Mutational analysis of a minibinder against an OmpH family protein

The site examined here, on a bacterial OmpH family outer membrane protein, posed a problem of mixed chemistry. Its helices carried scattered hydrophobic side chains among many glutamines and charged residues, so a binder had to bury nonpolar surface without stranding the polar groups beside it. All structures and outcomes were computed rather than measured, and every effect on binding should be read as a prediction.

Target sequence: MKLRLIIVAMVFSFLTQAAEGGFKLGFVDLQKTLQGVEAGKTAKSTLEKEVTAKRTGLEKQQQQLQKEAEEFEKKSGLMNEAAKTQKQQELQKKFAELQKTAAESQMELQKRERELTKPIIDEIRSVVEALGREKGMTLVLEKNEGAVLYAQSGEDLTEAVIERFNTRSKSKKK

Starting binder sequence: ARRRERRRRDGRIAAAIRLFLRLFRLFLRILFEDADDDFSFFNPNRSPLLPRLLELLQRALRALFE

Co-folded model of the target and the binder:
Amino acid sequence: MKLRLIIVAMVFSFLTQAAEGGFKLGFVDLQKTLQGVEAGKTAKSTLEKEVTAKRTGLEKQQQQLQKEAEEFEKKSGLMNEAAKTQKQQELQKKFAELQKTAAESQMELQKRERELTKPIIDEIRSVVEALGREKGMTLVLEKNEGAVLYAQSGEDLTEAVIERFNTRSKSKKK
Amino acid sequence: ARRRERRRRDGRIAAAIRLFLRLFRLFLRILFEDADDDFSFFNPNRSPLLPRLLELLQRALRALFE
């Protein structure tokens, strides 16, 4: 009788303690964190400048090519067929180059975004690890794009991560 | 009849060029539209249209020699 009660009590105490202290969930919105940290804002500003430069260059090429196409349309009625065919081929080549430059610019900007954000995301993960340890978290998940469909409870660490990240950044500058 | 066919061809080429330039300006607008509130300028969820627009630009170019 006594031994059975002691075993049940020890099992119950173990199960109770596992339920209360063995699991603590945290969430981080990485997109919001990236946009909220100072290094993320700087990276966004840098990327915006590069995007503007690419856009300006592509628009200039497009405007030049539009002017050439308009001149050809005006003058084509005065051209013999051989000259007209040659000019059409020249324009097609220039339109193909414009399309190629635009496609390459899209790929370069995607690559550049990854380059600028990777070191910031790495530091965010370091901050999340530190905060997770300090708060006794069992697991910290990304709160993004429906990867977590349901959680009964959990602490949103996003603002704490932003604050800690920015504090570390100021200490490193000094 | 031959002159009429050449004039129709020239009209189609001019139309294809104008369509290409309009599609290209739309491509630039979409490419650069969402810089303000989202870090990911090339968010795949936001710009499924860019590969489509590049394909349409290729079709417009091909039409210049059809």
């Amino acid at each position: 009788m006594k031994l059975r009660l002691i075993i049940v009590a020890m099992v119950f105490s173990f199960l109770t303690q596992a339920a209360e202290g063995g699991f603590k969930l945290g969430f981080v919105d990485l997109q919001k964190t990236l946009q909220g940290v100072e290094a993320g804002k700087t990276a966004k500003s840098t990327l915006e400048k590069e995007v503007t430069a690419k856009r300006t260059g592509l628009e200039k090429q497009q405007q030049q090519l539009q002017k050439e196409a308009e001149e050809f349309e005006k003058k084509s009625g005065l051209m013999n067929e051989a000259a007209k065919t040659q000019k059409q081929q020249e324009l097609q080549k220039k339109f193909a180059e414009l399309q190629k430059t635009a496609a390459e610019s899209q790929m370069e900007l995607q690559k550049r975004e990854r380059e600028l954000t990777k070191p910031i995301i790495d530091e965010i993960r370091s901050v999340v690890e530190a905060l997770g340890r300090e708060k006794g978290m069992t697991l910290v998940l990304e709160k993004n794009e429906g990867a977590v469909l349901y959680a009964q409870s959990g602490e949103d660490l996003t603002e704490a991560v932003i604050e800690r990240f920015n504090t570390r950044s100021k200490s490193k500058k000094k | 009849a031959r002159r009429r066919e050449r004039r129709r061809r020239d009209g189609r080429i001019a139309a294809a060029i104008r369509l290409f330039l309009r599609l290209f300006r739309l491509f630039l607008r979409i490419l650069f539209e969402d810089a303000d509130d989202d870090f990911s300028f090339f968010n795949p969820n936001r710009s499924p249209l860019l590969p489509r627009l590049l394909e349409l630009l290729q079709r417009a170019l091909r039409a210049l020699f059809e």

The 66-residue binder had two helices joined by a loop. Each mutant was made from, and compared with, the best design up to that point, called the incumbent. Mutations always refer to binder residues.

The first mutant, F20Q, replaced a helix 1 ring that rested against target F95. Should it be adopted, the target was predicted to be held more weakly. The mutant could not be placed reliably on the target, so its contacts were unknown. A polar amide was probably a poor substitute for an aromatic ring beside the hydrophobic face of F95.

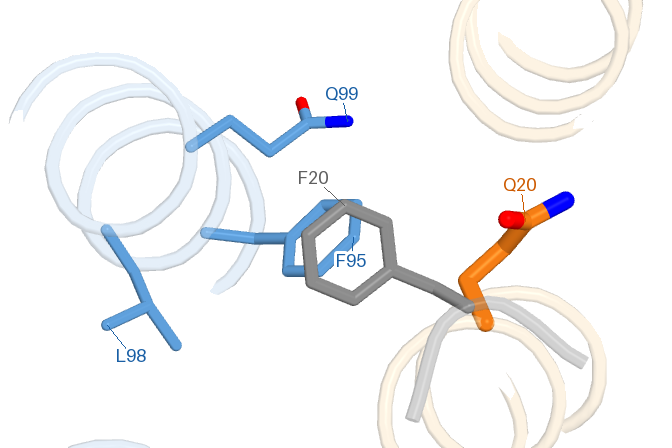
F20Q near target F95, L98 and Q99, with the old side chain in gray, the new one in orange and target residues in blue. Only one of the repeated predictions is pictured each time, with dashes for its possible hydrogen bonds; the text counts only contacts that most of the models share.

L28Y+L50Q changed a helix 1 leucine lying against target L58 and E59 and a helix 2 leucine lying against target Q106. Once both were replaced, the binder was expected to grip more loosely than the incumbent. No dependable binding geometry emerged. The bulk of tyrosine or the polarity of glutamine may have spoiled the packing, but the two effects could not be separated.

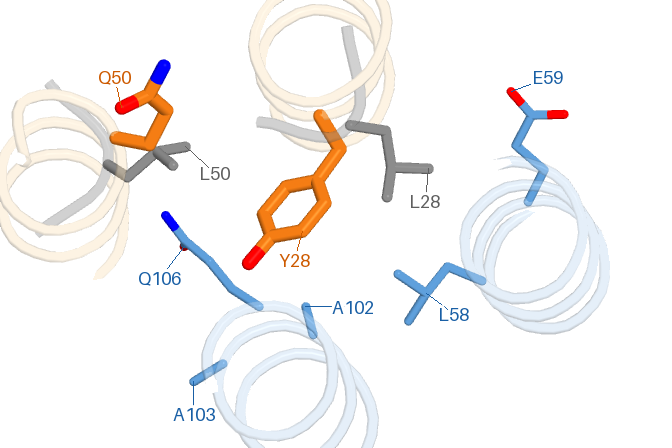
L28Y+L50Q near target L58, E59, A102, A103 and Q106.

R6K+L57K exchanged an arginine that packed against target E81 and formed a salt bridge with it, together with a leucine that met target Q99. Their predicted effect was to weaken binding, and the position of the binder became uncertain. Lysine kept the charge at position 6 but lacked the broad guanidinium group, while at position 57 it put a charge into a packing contact. Either could have been responsible.

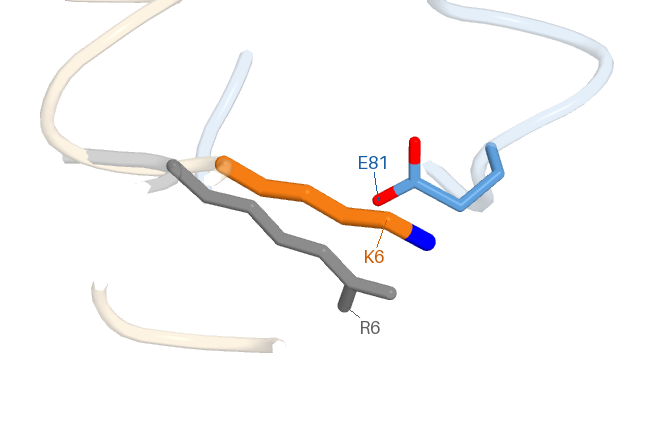
R6K beside target E81.

L64Q altered a leucine near the end of helix 2 that leaned on target Q92. When it was applied, modelled contact with the target weakened, and no trustworthy complex was obtained. Although its partner was polar, the leucine may have served to cover the aliphatic stem of Q92 and the nearby F95.

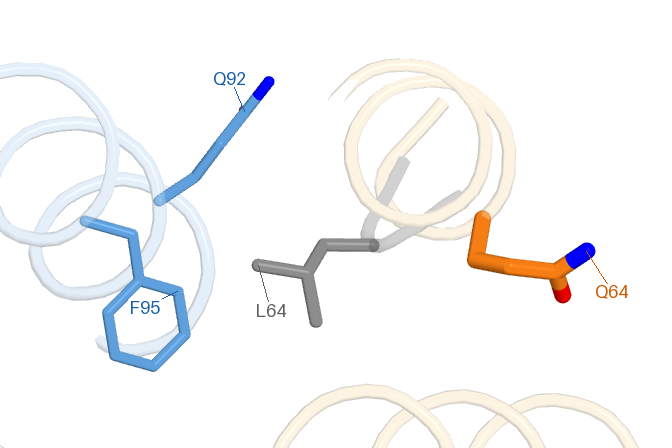
L64Q near target Q92 and F95.

D38Q+L64N combined another substitution of that leucine with a change to a loop aspartate that only grazed target Q31 and Q35. Should the pair be adopted, a weaker hold was expected. The binding mode was again unresolved. The outcome was consistent with a need for nonpolar surface at position 64, although D38Q may have contributed.

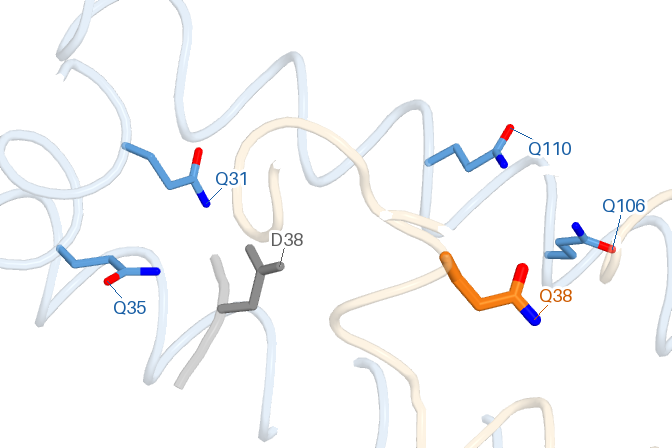
D38Q, with the mutant laid onto the earlier design's pose, near target Q31, Q35, Q106 and Q110.

R9L+L31Q removed an arginine that paired with target E81 but sat close to the like-charged target K84, and a leucine that rested on target Q106. Once these were made, the predicted grip was about as tight as before, and the incumbent was retained. Binder L9 had no lasting partner, and binder Q31 only brushed Q106. Binder R6 and D10 gained hydrogen bonds to target Q88 and binder F32 reached target S105, while helix 2 lost packing on target Q99, A103 and Q106. The gains and losses may have offset one another.

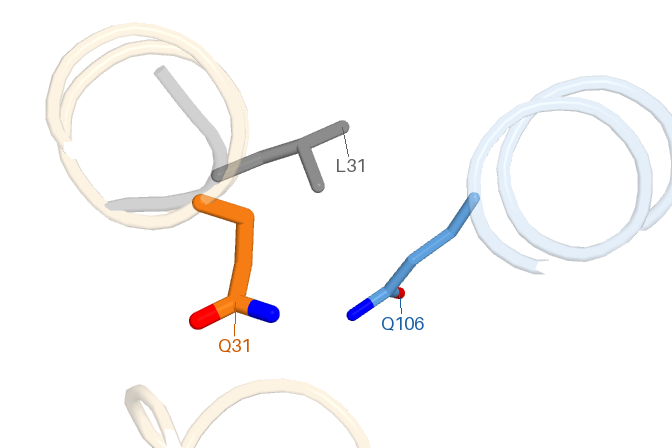
L31Q beside target Q106.

F20L+L61F swapped residue types between two neighbors of target F95. Binder L61 had also packed on target A96 and made a backbone hydrogen bond to target Q92. The computed effect was to weaken binding, with no credible placement of the binder. Since both positions stayed hydrophobic, shape probably mattered at one or both.

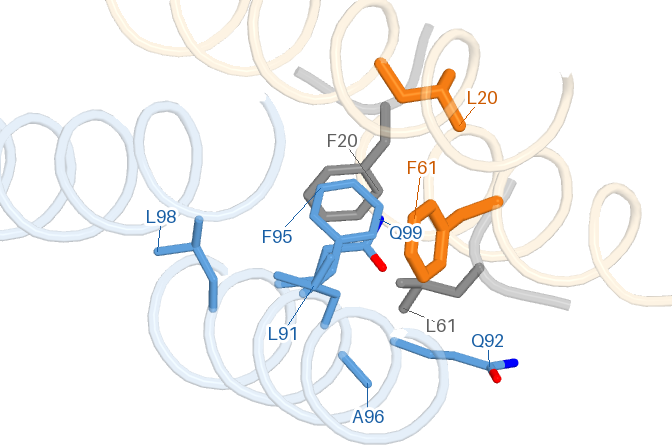
F20L+L61F near target L91, Q92, F95, A96, L98 and Q99.

F39G deleted a loop side chain that made only glancing contact with target Q31, Q35, L47 and E113. When it was applied, predicted contact with the target strengthened, and this mutant became the incumbent. The backbone of G39 hydrogen bonded to target Q35. Binder F41 gained packing on target A43, and binder P44 and N45 engaged target Q110, although binder L54 lost its backbone hydrogen bond to target Q99. Replacing a poorly seated ring with flexible glycine probably let the loop settle against the target.

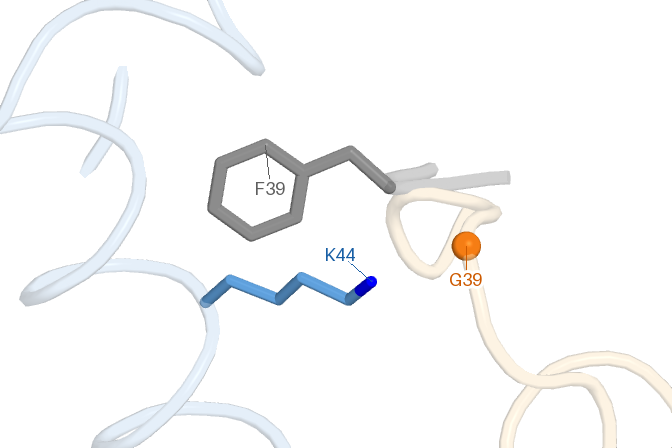
F39G near target K44, with the old binder laid onto the new pose.

R9W, made on this new background, replaced the arginine paired with target E81. Should it be adopted, the target was predicted to be held less firmly. The indole packed on target F72, K84 and Q88, but the salt bridge was gone, and in the distant loop binder F42 left target V51 and L109 while binder P44 left target Q110. Because R9L had given up the same salt bridge in a mutant with no net change, lost charge alone was an incomplete explanation. The large ring may have displaced the binder.

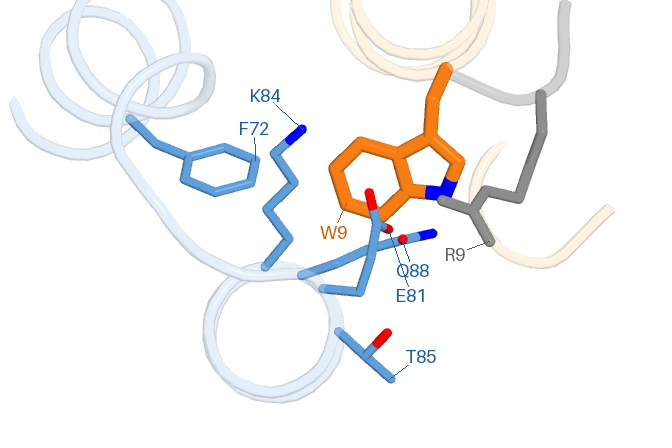
R9W among target F72, E81, K84, T85 and Q88.

R25Q+L50S changed an arginine that hydrogen bonded to target Q66 and the leucine on target Q106. Once both were made, the expected grip was far looser than that of the incumbent, and the complex could not be modelled with confidence. The shorter glutamine may have failed to reach Q66, and serine offered little packing surface. Both mutants with a polar residue at position 50 had now lost ground, though neither isolated that change.

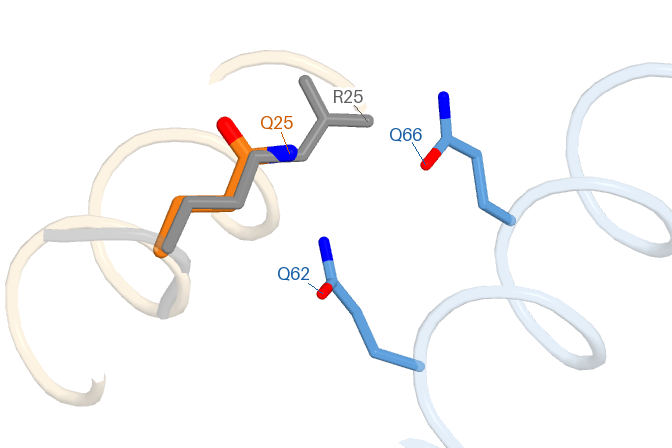
R25Q near target Q62 and Q66.

F24Y+L54I made two conservative changes, to a ring set among target Q62, L98 and A102 and to a leucine on target A103. Their predicted effect was to weaken binding greatly. Both new residues kept the same partners. In the loop, binder F42 moved from target L47, V51 and L109 to target L34 and Q35, and binder F41 picked up L47. These contacts did not explain so large a loss, although a buried hydroxyl or a beta-branched residue in a helix could have been costly.

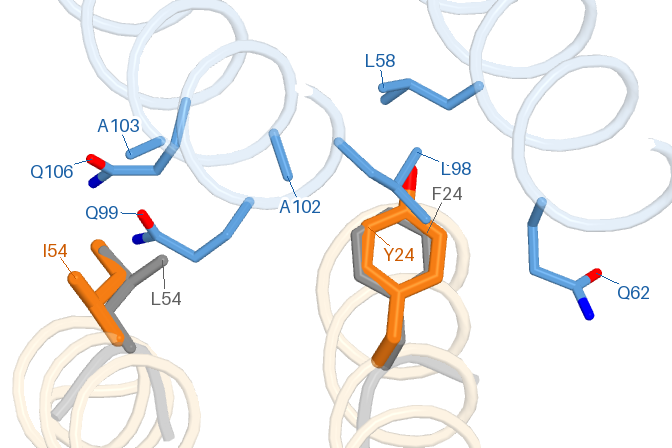
F24Y+L54I near target L58, Q62, L98, Q99, A102, A103 and Q106.

F24L+F27V reduced that same ring and a second one that also lay against target A102. When the pair was applied, modelled contact weakened sharply, and no reliable pose remained. A small alanine leaves room on a helix surface for large partners, and leucine and valine probably left that space underfilled.

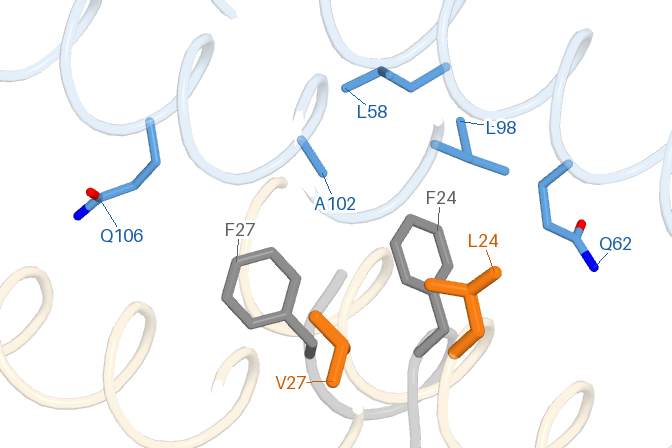
F24L+F27V near target L58, Q62, L98, A102 and Q106.

R6S+L21G shortened the arginine paired with target E81 and a leucine spanning target Q66 and F95. Should these be adopted, a much weaker hold was predicted. The binder shifted, with S6 just reaching target K84 and G21 skimming target Q62 and Q66. Binder A14 and I17 met target E73 and A69, respectively, but the links from binder F20 to target Q99, binder R25 to target Q66 and binder D36 to target R55 were lost. Removing two anchors probably let helix 1 slide, and glycine may also have destabilized it.

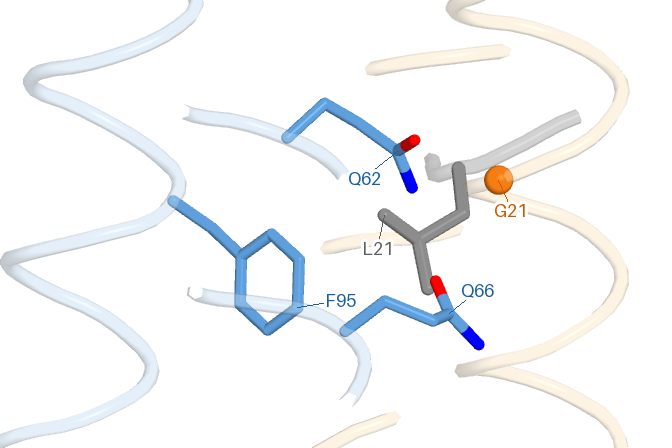
L21G near target Q62, Q66 and F95.

D38S replaced a loop aspartate that had no persistent target contact in the incumbent. Once it was made, the binder was expected to grip more loosely. Serine came only marginally against target Q35 and K44. Binder F42 traded target V51 and L109 for target E113 and T117, binder F41 lost T117, and binder A35 gained V51. The aspartate may have helped shape the loop, which would also fit the earlier mutant containing D38Q.

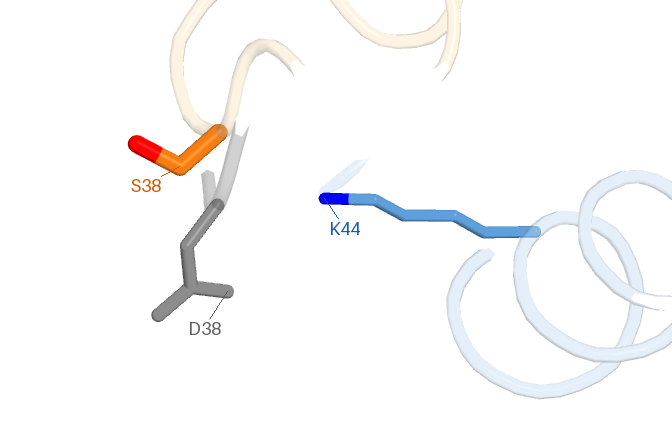
D38S beside target K44.

F32Q+F41L changed a helix 1 ring lying on target V51, K54, R55 and L58 and a loop ring lying on target A43, K44 and T117. Their predicted effect was to strengthen binding, and the pair was carried forward. Binder Q32 hydrogen bonded to target T52 and R55 while still packing on R55. Binder L41 packed on K44 and made a backbone hydrogen bond to target Q31. Binder L21, F24 and L28 added packing on target Q62, L58 and R55, respectively, whereas binder D36 lost its salt bridge to R55 and binder F42 left target L47 and V51. An amide plausibly suited this polar stretch, and less bulk may have let helix 1 sit closer, but neither mutation could be credited alone.

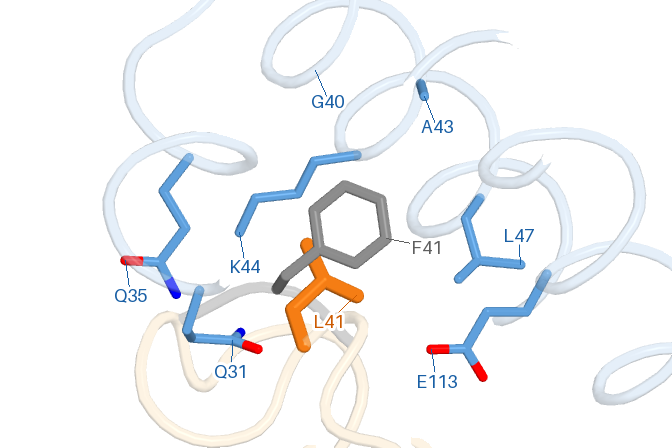
F41L near target Q31, Q35, G40, A43, K44, L47 and E113.

E33R reversed the charge of a helix 1 residue that had no stable target partner. When it was applied, predicted binding persisted about unchanged, and the incumbent stood. The arginine likewise found no partner, and the only gain was packing of binder L41 on target L47. The position probably faced solvent, where either charge was acceptable.

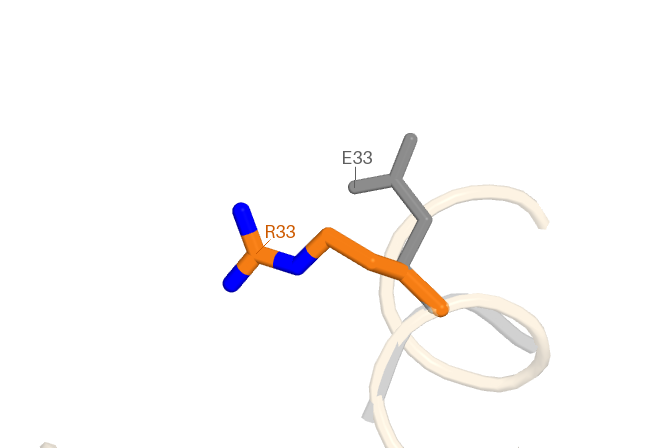
E33R, with no target residue close enough to be drawn.

A14R+F42A lengthened a helix 1 residue that did not engage the target and truncated a loop ring that packed on target L34, E113 and T117, with a backbone hydrogen bond to E113. Should both be adopted, the target was predicted to be held more tightly, and this mutant became the incumbent. Binder R14 packed against target E73. Binder A42 kept the backbone bond to E113 and added one to target Q31, while binder L41 moved from target K44 to T117. A long cationic side chain near a glutamate and a closer approach of the loop backbone were both plausible causes.

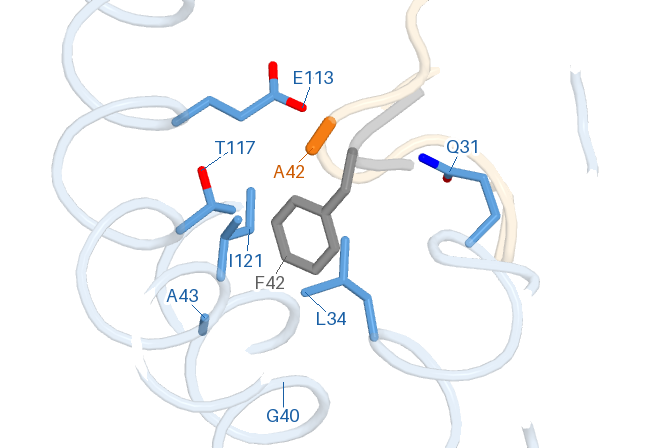
F42A near target Q31, L34, G40, A43, E113, T117 and I121.

R14K+A35K changed the arginine on target E73 and an alanine that packed on target E48 and V51, with a backbone hydrogen bond to target K44. Once these were made, the computed grip was looser than that of the incumbent. Binder K14 kept the packing and formed a salt bridge with E73. Binder K35 kept its packing but lost the bond to K44. The backbone bonds from binder L41 to target Q31 and binder A42 to target E113 also disappeared, as did a salt bridge from binder R46 to E113. A long side chain at position 35 may have pushed the loop away, although it was not tested alone.

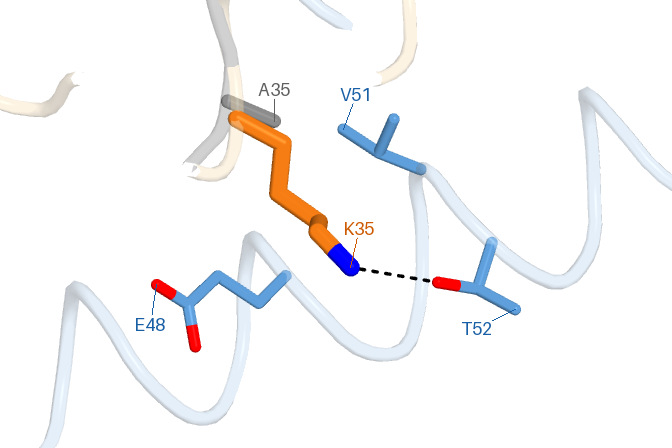
A35K near target E48, V51 and T52.

The best design overall carried A14R+F32Q+F39G+F41L+F42A. Its predicted binding was far better than that of the starting design, and its interface was modelled with confidence.

Final binder sequence: ARRRERRRRDGRIRAAIRLFLRLFRLFLRILQEDADDDGSLANPNRSPLLPRLLELLQRALRALFE

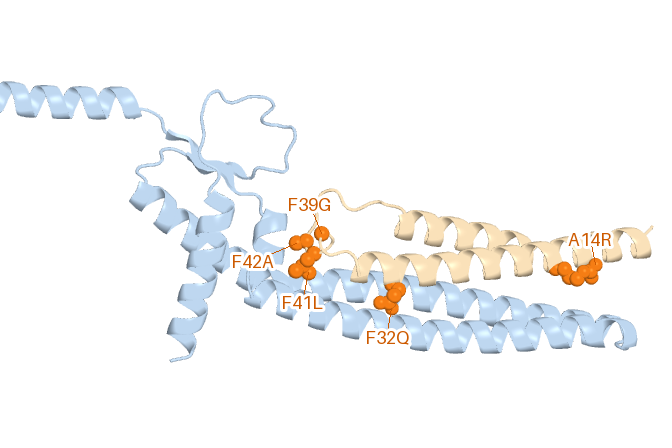
The final complex, with the target in pale blue, the binder in pale orange and the side chains that differ from the start as orange spheres.

Overall, the predictions favored a closely fitted hydrophobic center. Binder I17, F20, L21, L61 and L64 surrounded target F95, binder F24 and F27 covered target A102, and binder L28 met target L58. Leucines at binder positions 50, 54 and 57 lay along target Q99 to Q106. The clearest evidence was at positions 20 and 64, where a single glutamine was unfavorable. Elsewhere in this center, support came from paired mutations, and even conservative pairs were poorly tolerated.

Around the center, the predictions favored polar partners: binder R6 and R9 at target E81, binder D10 at target K84, binder R14 and R18 at target E73, binder R25 at target Q66, and binder Q32 at target T52 and R55. In and beside the loop they favored retaining D38 and placing compact residues at positions 35, 39, 41 and 42, which in the final model left the backbone free to hydrogen bond with target Q31, K44 and E113. The features to avoid were polar or undersized residues in the center, tryptophan at position 9, and bulky rings in the loop, particularly at position 39.